# Designing a minibinder for a GntR C-terminal domain

The surface this binder covers is formed mainly by two helical stretches of a GntR C-terminal domain-containing protein from Eubacteriales. The binder, 63 residues long, lays two of its own helices against them.

Target sequence: MSLPQRGIIVSDLSLQTIIELIQIRKVMEPLLLKPYLHCYNKEILLDFRSRIEQALQNQDYDMLRTLDYDFHKYLYEACSKRHVNKLLSYVSDQFQRIRTQEFYLKQRSISGANGHIEIIDALLNEEFDRVPDLLYEHVREAEQTYCGILLNDVSGLDKK

Starting binder sequence: QSSVLSRLVEFLMKLIKKFIKNPGNRKIRAKMIRTLKLIEKVIKSGDDDDEEVEEELEELEAQ

All structures and outcomes here are computed rather than measured, so real binding may differ. Each candidate makes one swap in the running best, which is initially the starting binder.

## 1. I20Y

Problem: Would you expect I20Y to destabilise the binder–target complex?

Solution: Yes, the complex is predicted to be greatly destabilised. Ile20, in the binder's first helix, nestles among target Leu13, Leu21, Tyr90 and Gln94. With tyrosine, the binder cannot be placed reliably, perhaps because the ring is too large for this niche.

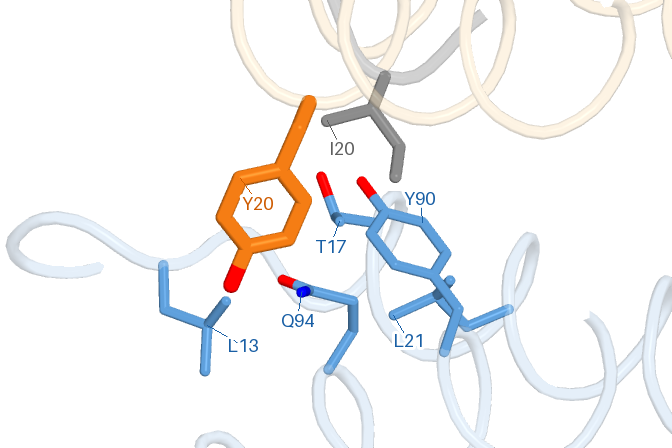
I20Y is shown with target Leu13, Thr17, Leu21, Tyr90 and Gln94, with the old side chain gray, the new one orange and target residues blue. Here and below, any dashes link polar atoms that lie close in one sampled model; the discussion ignores those that don't recur across predictions.

## 2. K17L

Problem: Does predicted binding survive K17L intact?

Solution: No, it weakens sharply. Lys17, in the binder's first helix, lies against target Tyr90, and leucine leaves the binding arrangement uncertain. Lysine's long, charged side chain may suit the aromatic ring better than a shorter, branched one.

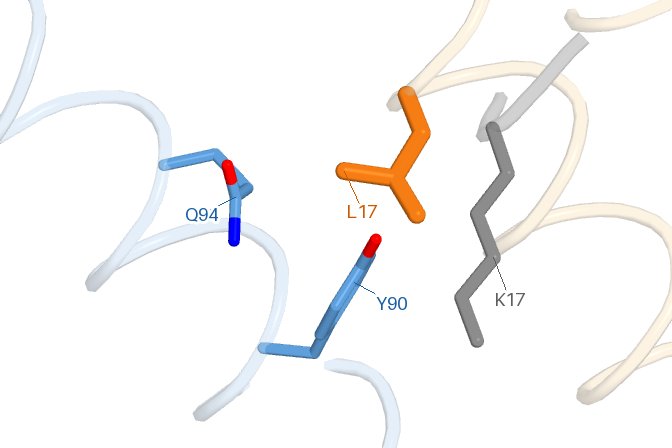
K17L is shown with target Tyr90 and Gln94.

## 3. F19N

Problem: Is the modelled effect of F19N on affinity enhancing, neutral or detrimental?

Solution: Strongly detrimental. Phe19, in the binder's first helix, covers target Glu20 and Leu21. With asparagine, no dependable complex emerges, probably because a small polar amide cannot replace the ring's broad nonpolar surface.

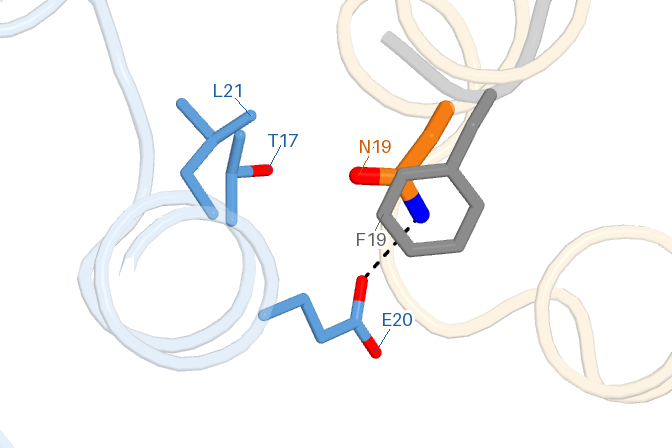
F19N is shown with target Thr17, Glu20 and Leu21.

## 4. K17R

Problem: Could K17R weaken the interaction with the target?

Solution: Yes, it is predicted to weaken it. Arginine retains the positive charge and the contact with target Tyr90, but binder Leu36 loses touch with target Ile24. The broader tip may shift the binder, though the local contacts offer no clear explanation.

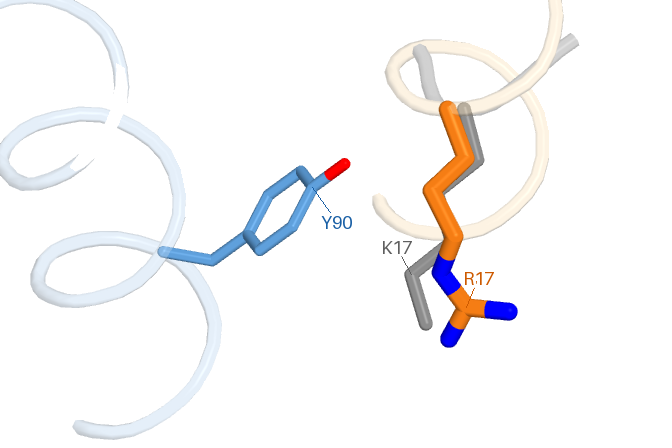
K17R is shown with target Tyr90.

## 5. I39F

Problem: Is predicted binding worse or better with I39F?

Solution: Much worse. Ile39, in the binder's second helix, rests on target Leu31. Phenylalanine is also hydrophobic, yet gives no trustworthy placement of the binder, suggesting that size and shape matter here.

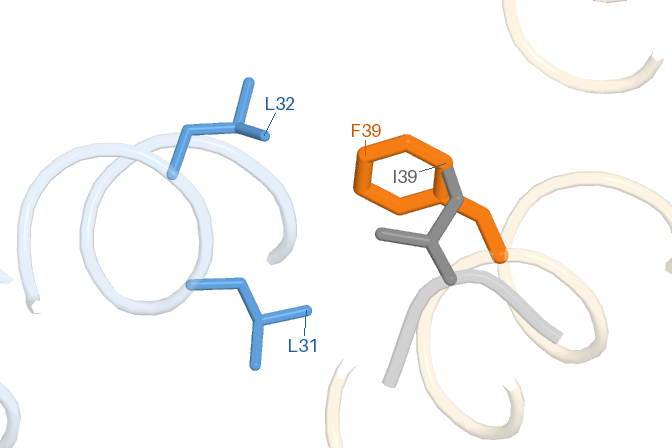
I39F is shown with target Leu31 and Leu32.

## 6. M13L

Problem: M13L: keep or toss, binding-wise?

Solution: Keep; predicted binding improves. Met13, in the binder's first helix, touches target Leu87 and Tyr90. Leucine holds both and adds target Lys86, although binder Val9 and Met32 lose target Val84 and Ile24, respectively. The less flexible leucine may fit this patch more snugly. This candidate becomes the running best.

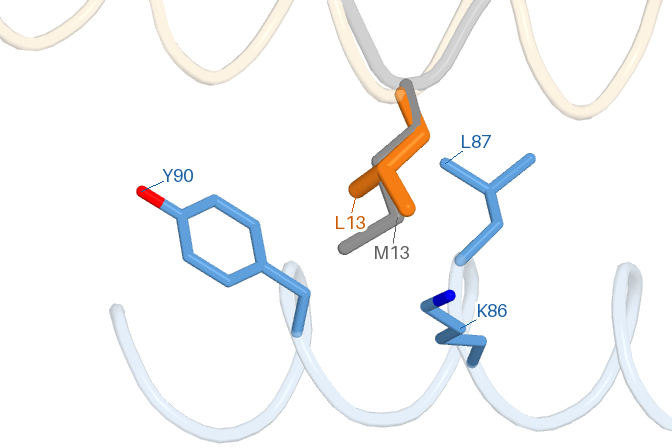
M13L is shown with target Lys86, Leu87 and Tyr90.

## 7. S6D

Problem: Would you expect S6D to destabilise the complex?

Solution: No, the complex is predicted to be stabilised. Ser6, early in the binder's first helix, touches target His83. Aspartate preserves that contact and adds a salt bridge to target Lys81, a plausible source of the gain.

Elsewhere, binder Val9 regains target Val84, binder Glu10 gains a hydrogen bond to target His83, and binder Leu12 picks up target Met28. The running best now carries S6D/M13L.

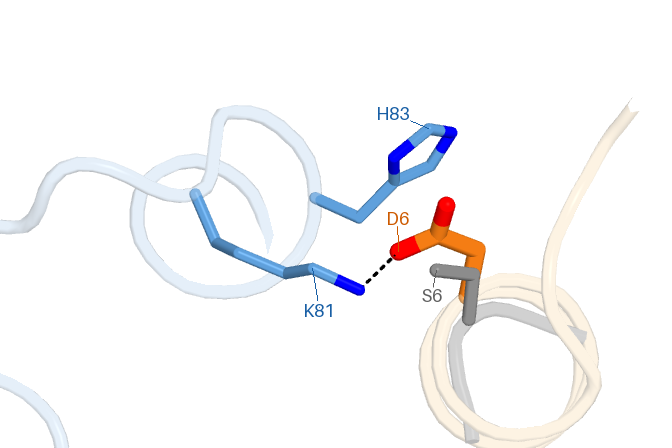
S6D is shown with target Lys81 and His83.

## 8. K17W

Problem: Does predicted binding survive K17W intact?

Solution: No, it weakens greatly. Tryptophan touches target Tyr90, as lysine does, so the contacts do not explain the drop. Added bulk or lost charge may be responsible.

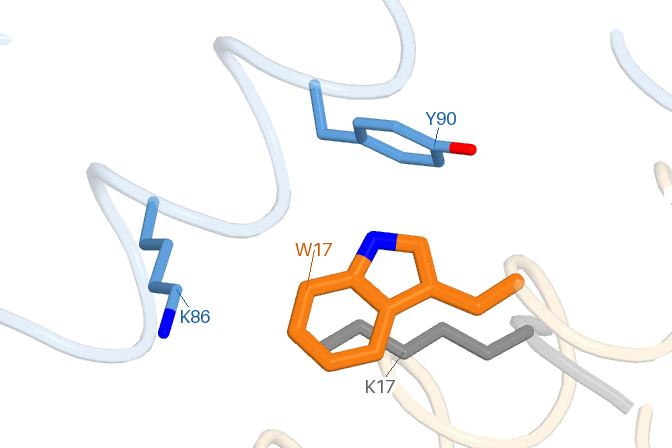
K17W is shown with target Lys86 and Tyr90.

## 9. L36Y

Problem: Classify the computed effect of L36Y on affinity: enhancing, neutral or detrimental?

Solution: About neutral. On the binder's second helix, tyrosine meets target Ile24 and Met28, as leucine does. Binder Val9 trades target Val84 for Leu32. Other contacts form with target Thr17 and Glu20 and lapse with target Val91 and Leu31, perhaps balancing out. The running best retains Leu36.

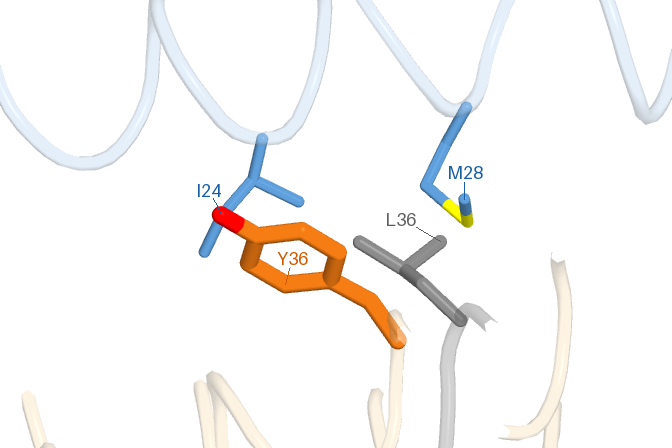
L36Y is shown with target Ile24 and Met28.

## 10. I16T

Problem: Could I16T weaken the interaction with the target?

Solution: Yes, weaker binding is expected. Ile16, in the binder's first helix, touches target Tyr90 and Val91, whereas threonine reaches only Tyr90. Binder Ile20 also loses target Gln94, while binder Met32 regains target Ile24. The smaller, more polar side chain probably fills this hydrophobic spot less well.

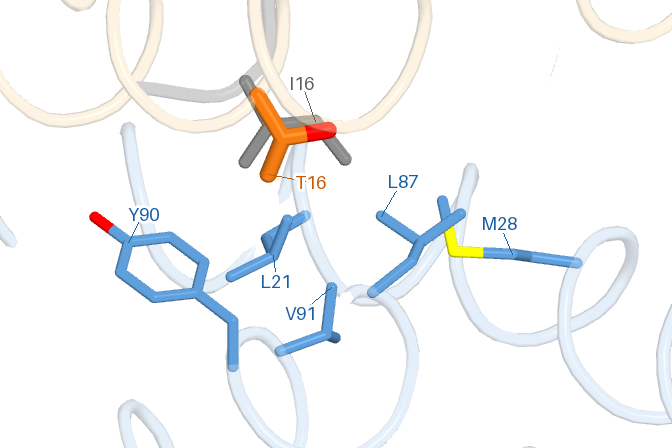
I16T is shown with target Leu21, Met28, Leu87, Tyr90 and Val91.

## 11. L36I

Problem: Is predicted binding worse or better with L36I?

Solution: Neither; it is roughly unchanged. Isoleucine keeps target Met28 but loses target Ile24, which binder Ile16 now touches in place of Val91. Among other shifts, binder Arg29 forms a salt bridge with target Glu20, while binder Glu10 loses its hydrogen bond to target His83. Position 36 seems to tolerate several hydrophobic shapes, and the swap is not carried forward.

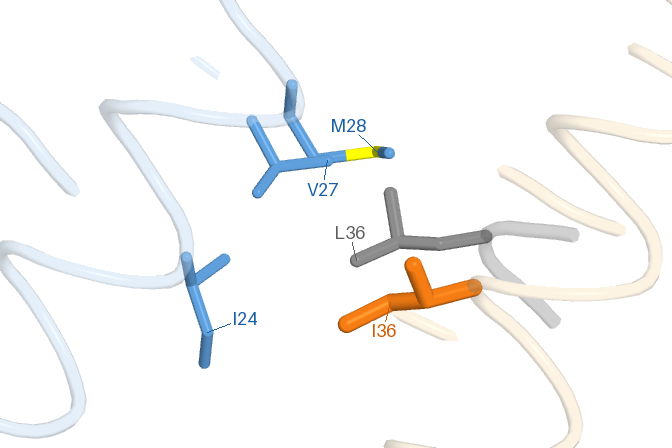
L36I is shown with target Ile24, Val27 and Met28.

## 12. L13Y

Problem: L13Y: keep or toss, binding-wise?

Solution: Either; predicted binding is about the same. Like binder Leu13, tyrosine spans target Lys86, Leu87 and Tyr90, so there appears to be room for a ring. Binder Glu10 gains a salt bridge to target Lys86 but loses its packing against target His83. Leucine stays in the running best.

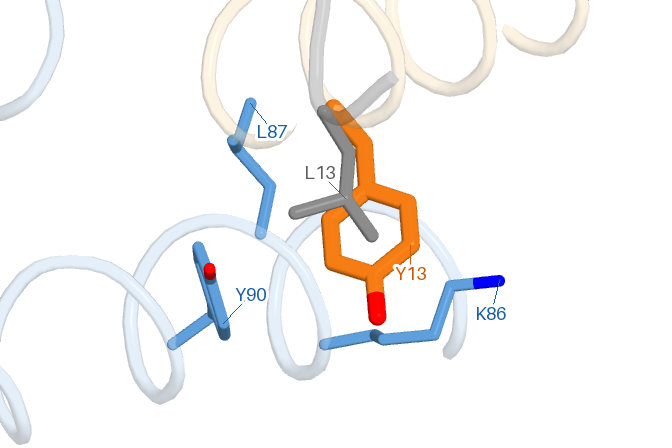
L13Y is shown with target Lys86, Leu87 and Tyr90.

## 13. I20N

Problem: Would you expect I20N to destabilise the complex?

Solution: Yes, a large loss of stability is predicted. Asparagine forms hydrogen bonds to target Tyr90 and Gln94, but gives up isoleucine's close fit against them and against target Leu13 and Leu21. Burying an amide means stripping water from it, and the new bonds probably cannot repay both that cost and the lost nonpolar contact.

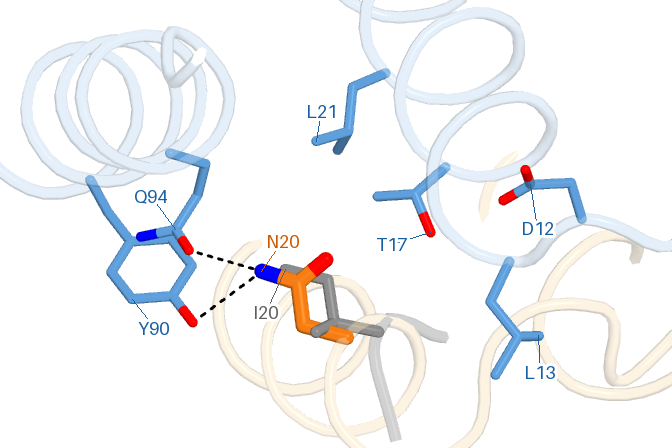
I20N is shown with target Leu13, Leu21, Tyr90, Gln94 and their neighbours.

## 14. L13E

Problem: Does predicted binding survive L13E intact?

Solution: No, it weakens. Glutamate at binder position 13 still touches target Lys86 and Leu87 and adds a salt bridge to Lys86, but loses target Tyr90. Since methionine, leucine and tyrosine all reach that ring, covering it may be worth more than pairing charges here.

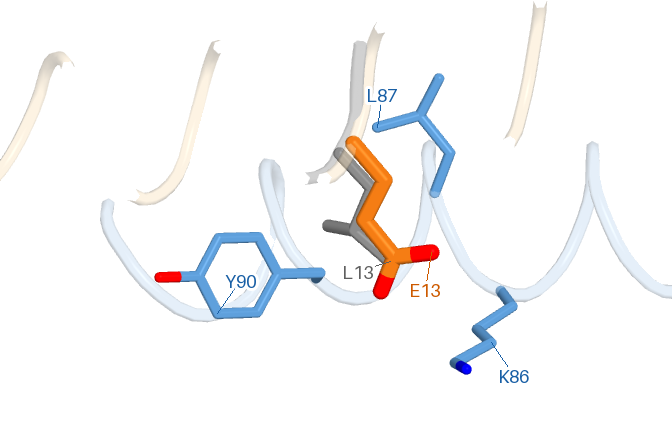
L13E is shown with target Lys86, Leu87 and Tyr90.

## 15. I20S

Problem: Classify the modelled effect of I20S on affinity: enhancing, neutral or detrimental?

Solution: Severely detrimental. Of isoleucine's partners, serine only grazes target Leu13, Leu21 and Tyr90, and misses Gln94. Together with tyrosine and asparagine, this suggests that the niche needs a medium-sized hydrophobic side chain.

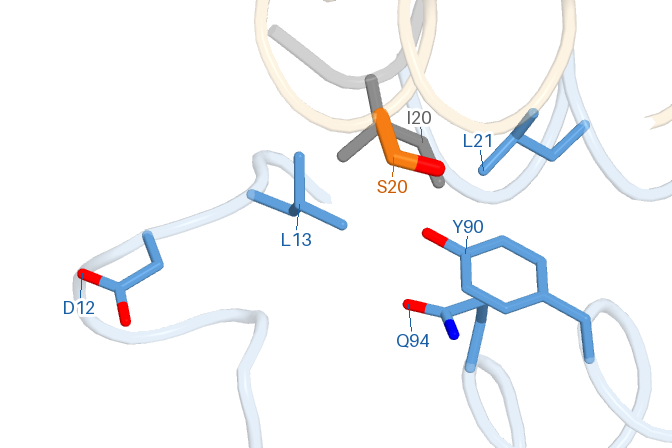
I20S is shown with target Asp12, Leu13, Leu21, Tyr90 and Gln94.

## 16. K17T

Problem: Could K17T weaken the interaction with the target?

Solution: Yes, it is predicted to weaken it. Short threonine hardly reaches target Tyr90, which lysine lies against. Reach alone cannot explain the preference for lysine, however, because arginine and tryptophan keep that contact and also fare worse.

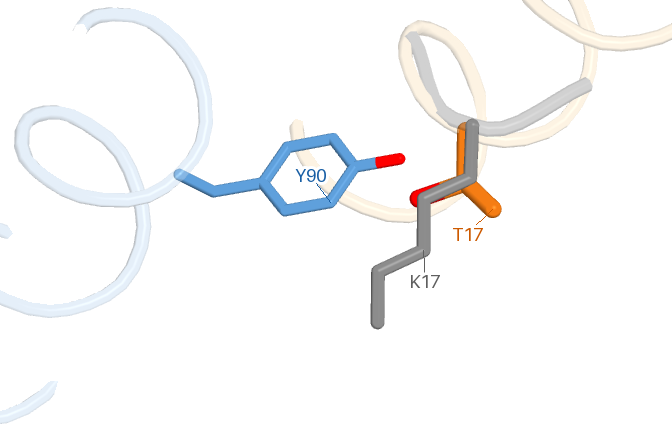
K17T is shown with target Tyr90.

## 17. E10Y

Problem: Is predicted binding worse or better with E10Y?

Solution: Worse. Glu10, in the binder's first helix, rests against target His83 and forms a hydrogen bond to it. Tyrosine keeps the contact without the bond, suggesting that the carboxylate's polar interaction matters.

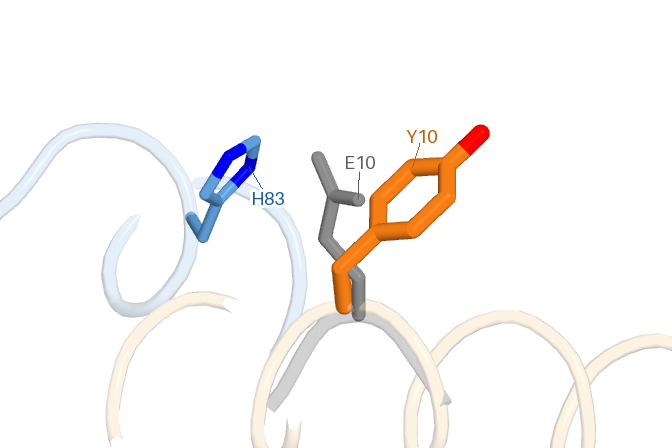
E10Y is shown with target His83.

## What this target wants

The best design overall carries S6D/M13L. It is predicted to bind far better than the start, and its interface is modelled with confidence.

Final binder sequence: QSSVLDRLVEFLLKLIKKFIKNPGNRKIRAKMIRTLKLIEKVIKSGDDDDEEVEEELEELEAQ

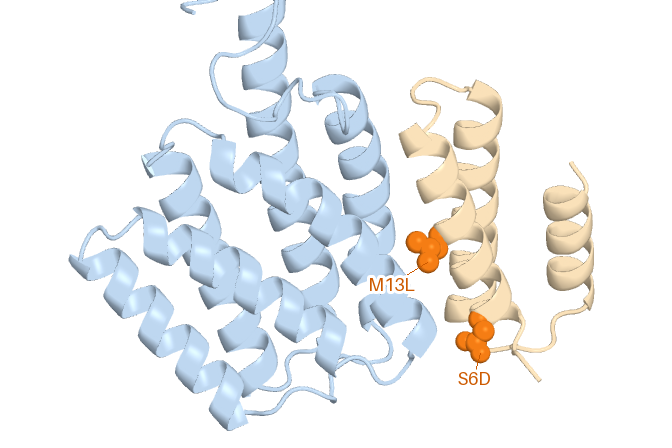
The final complex is shown with the target pale blue, the binder pale orange and the side chains changed by S6D/M13L as orange spheres.

The predictions favor a hydrophobic face on the binder's first helix. Ile20 fills the niche by target Leu13, Leu21 and Tyr90, Phe19 covers target Glu20 and Leu21, and Ile16 meets target Tyr90 and Val91. Leucine or tyrosine at binder position 13 spans target Lys86, Leu87 and Tyr90.

Around that face, they favor binder Asp6 and Glu10 as acidic partners for target Lys81 and His83, and binder Lys17 against target Tyr90. On the binder's second helix, position 36 accepts leucine, isoleucine or tyrosine, while position 39 strongly prefers isoleucine to phenylalanine.

The predictions argue against aromatic bulk at binder positions 10, 20 and 39, small polar residues at 16, 19 and 20, and every tested replacement of Lys17. They also disfavor giving up nonpolar contact at binder positions 13 and 20 in exchange for a salt bridge or hydrogen bonds.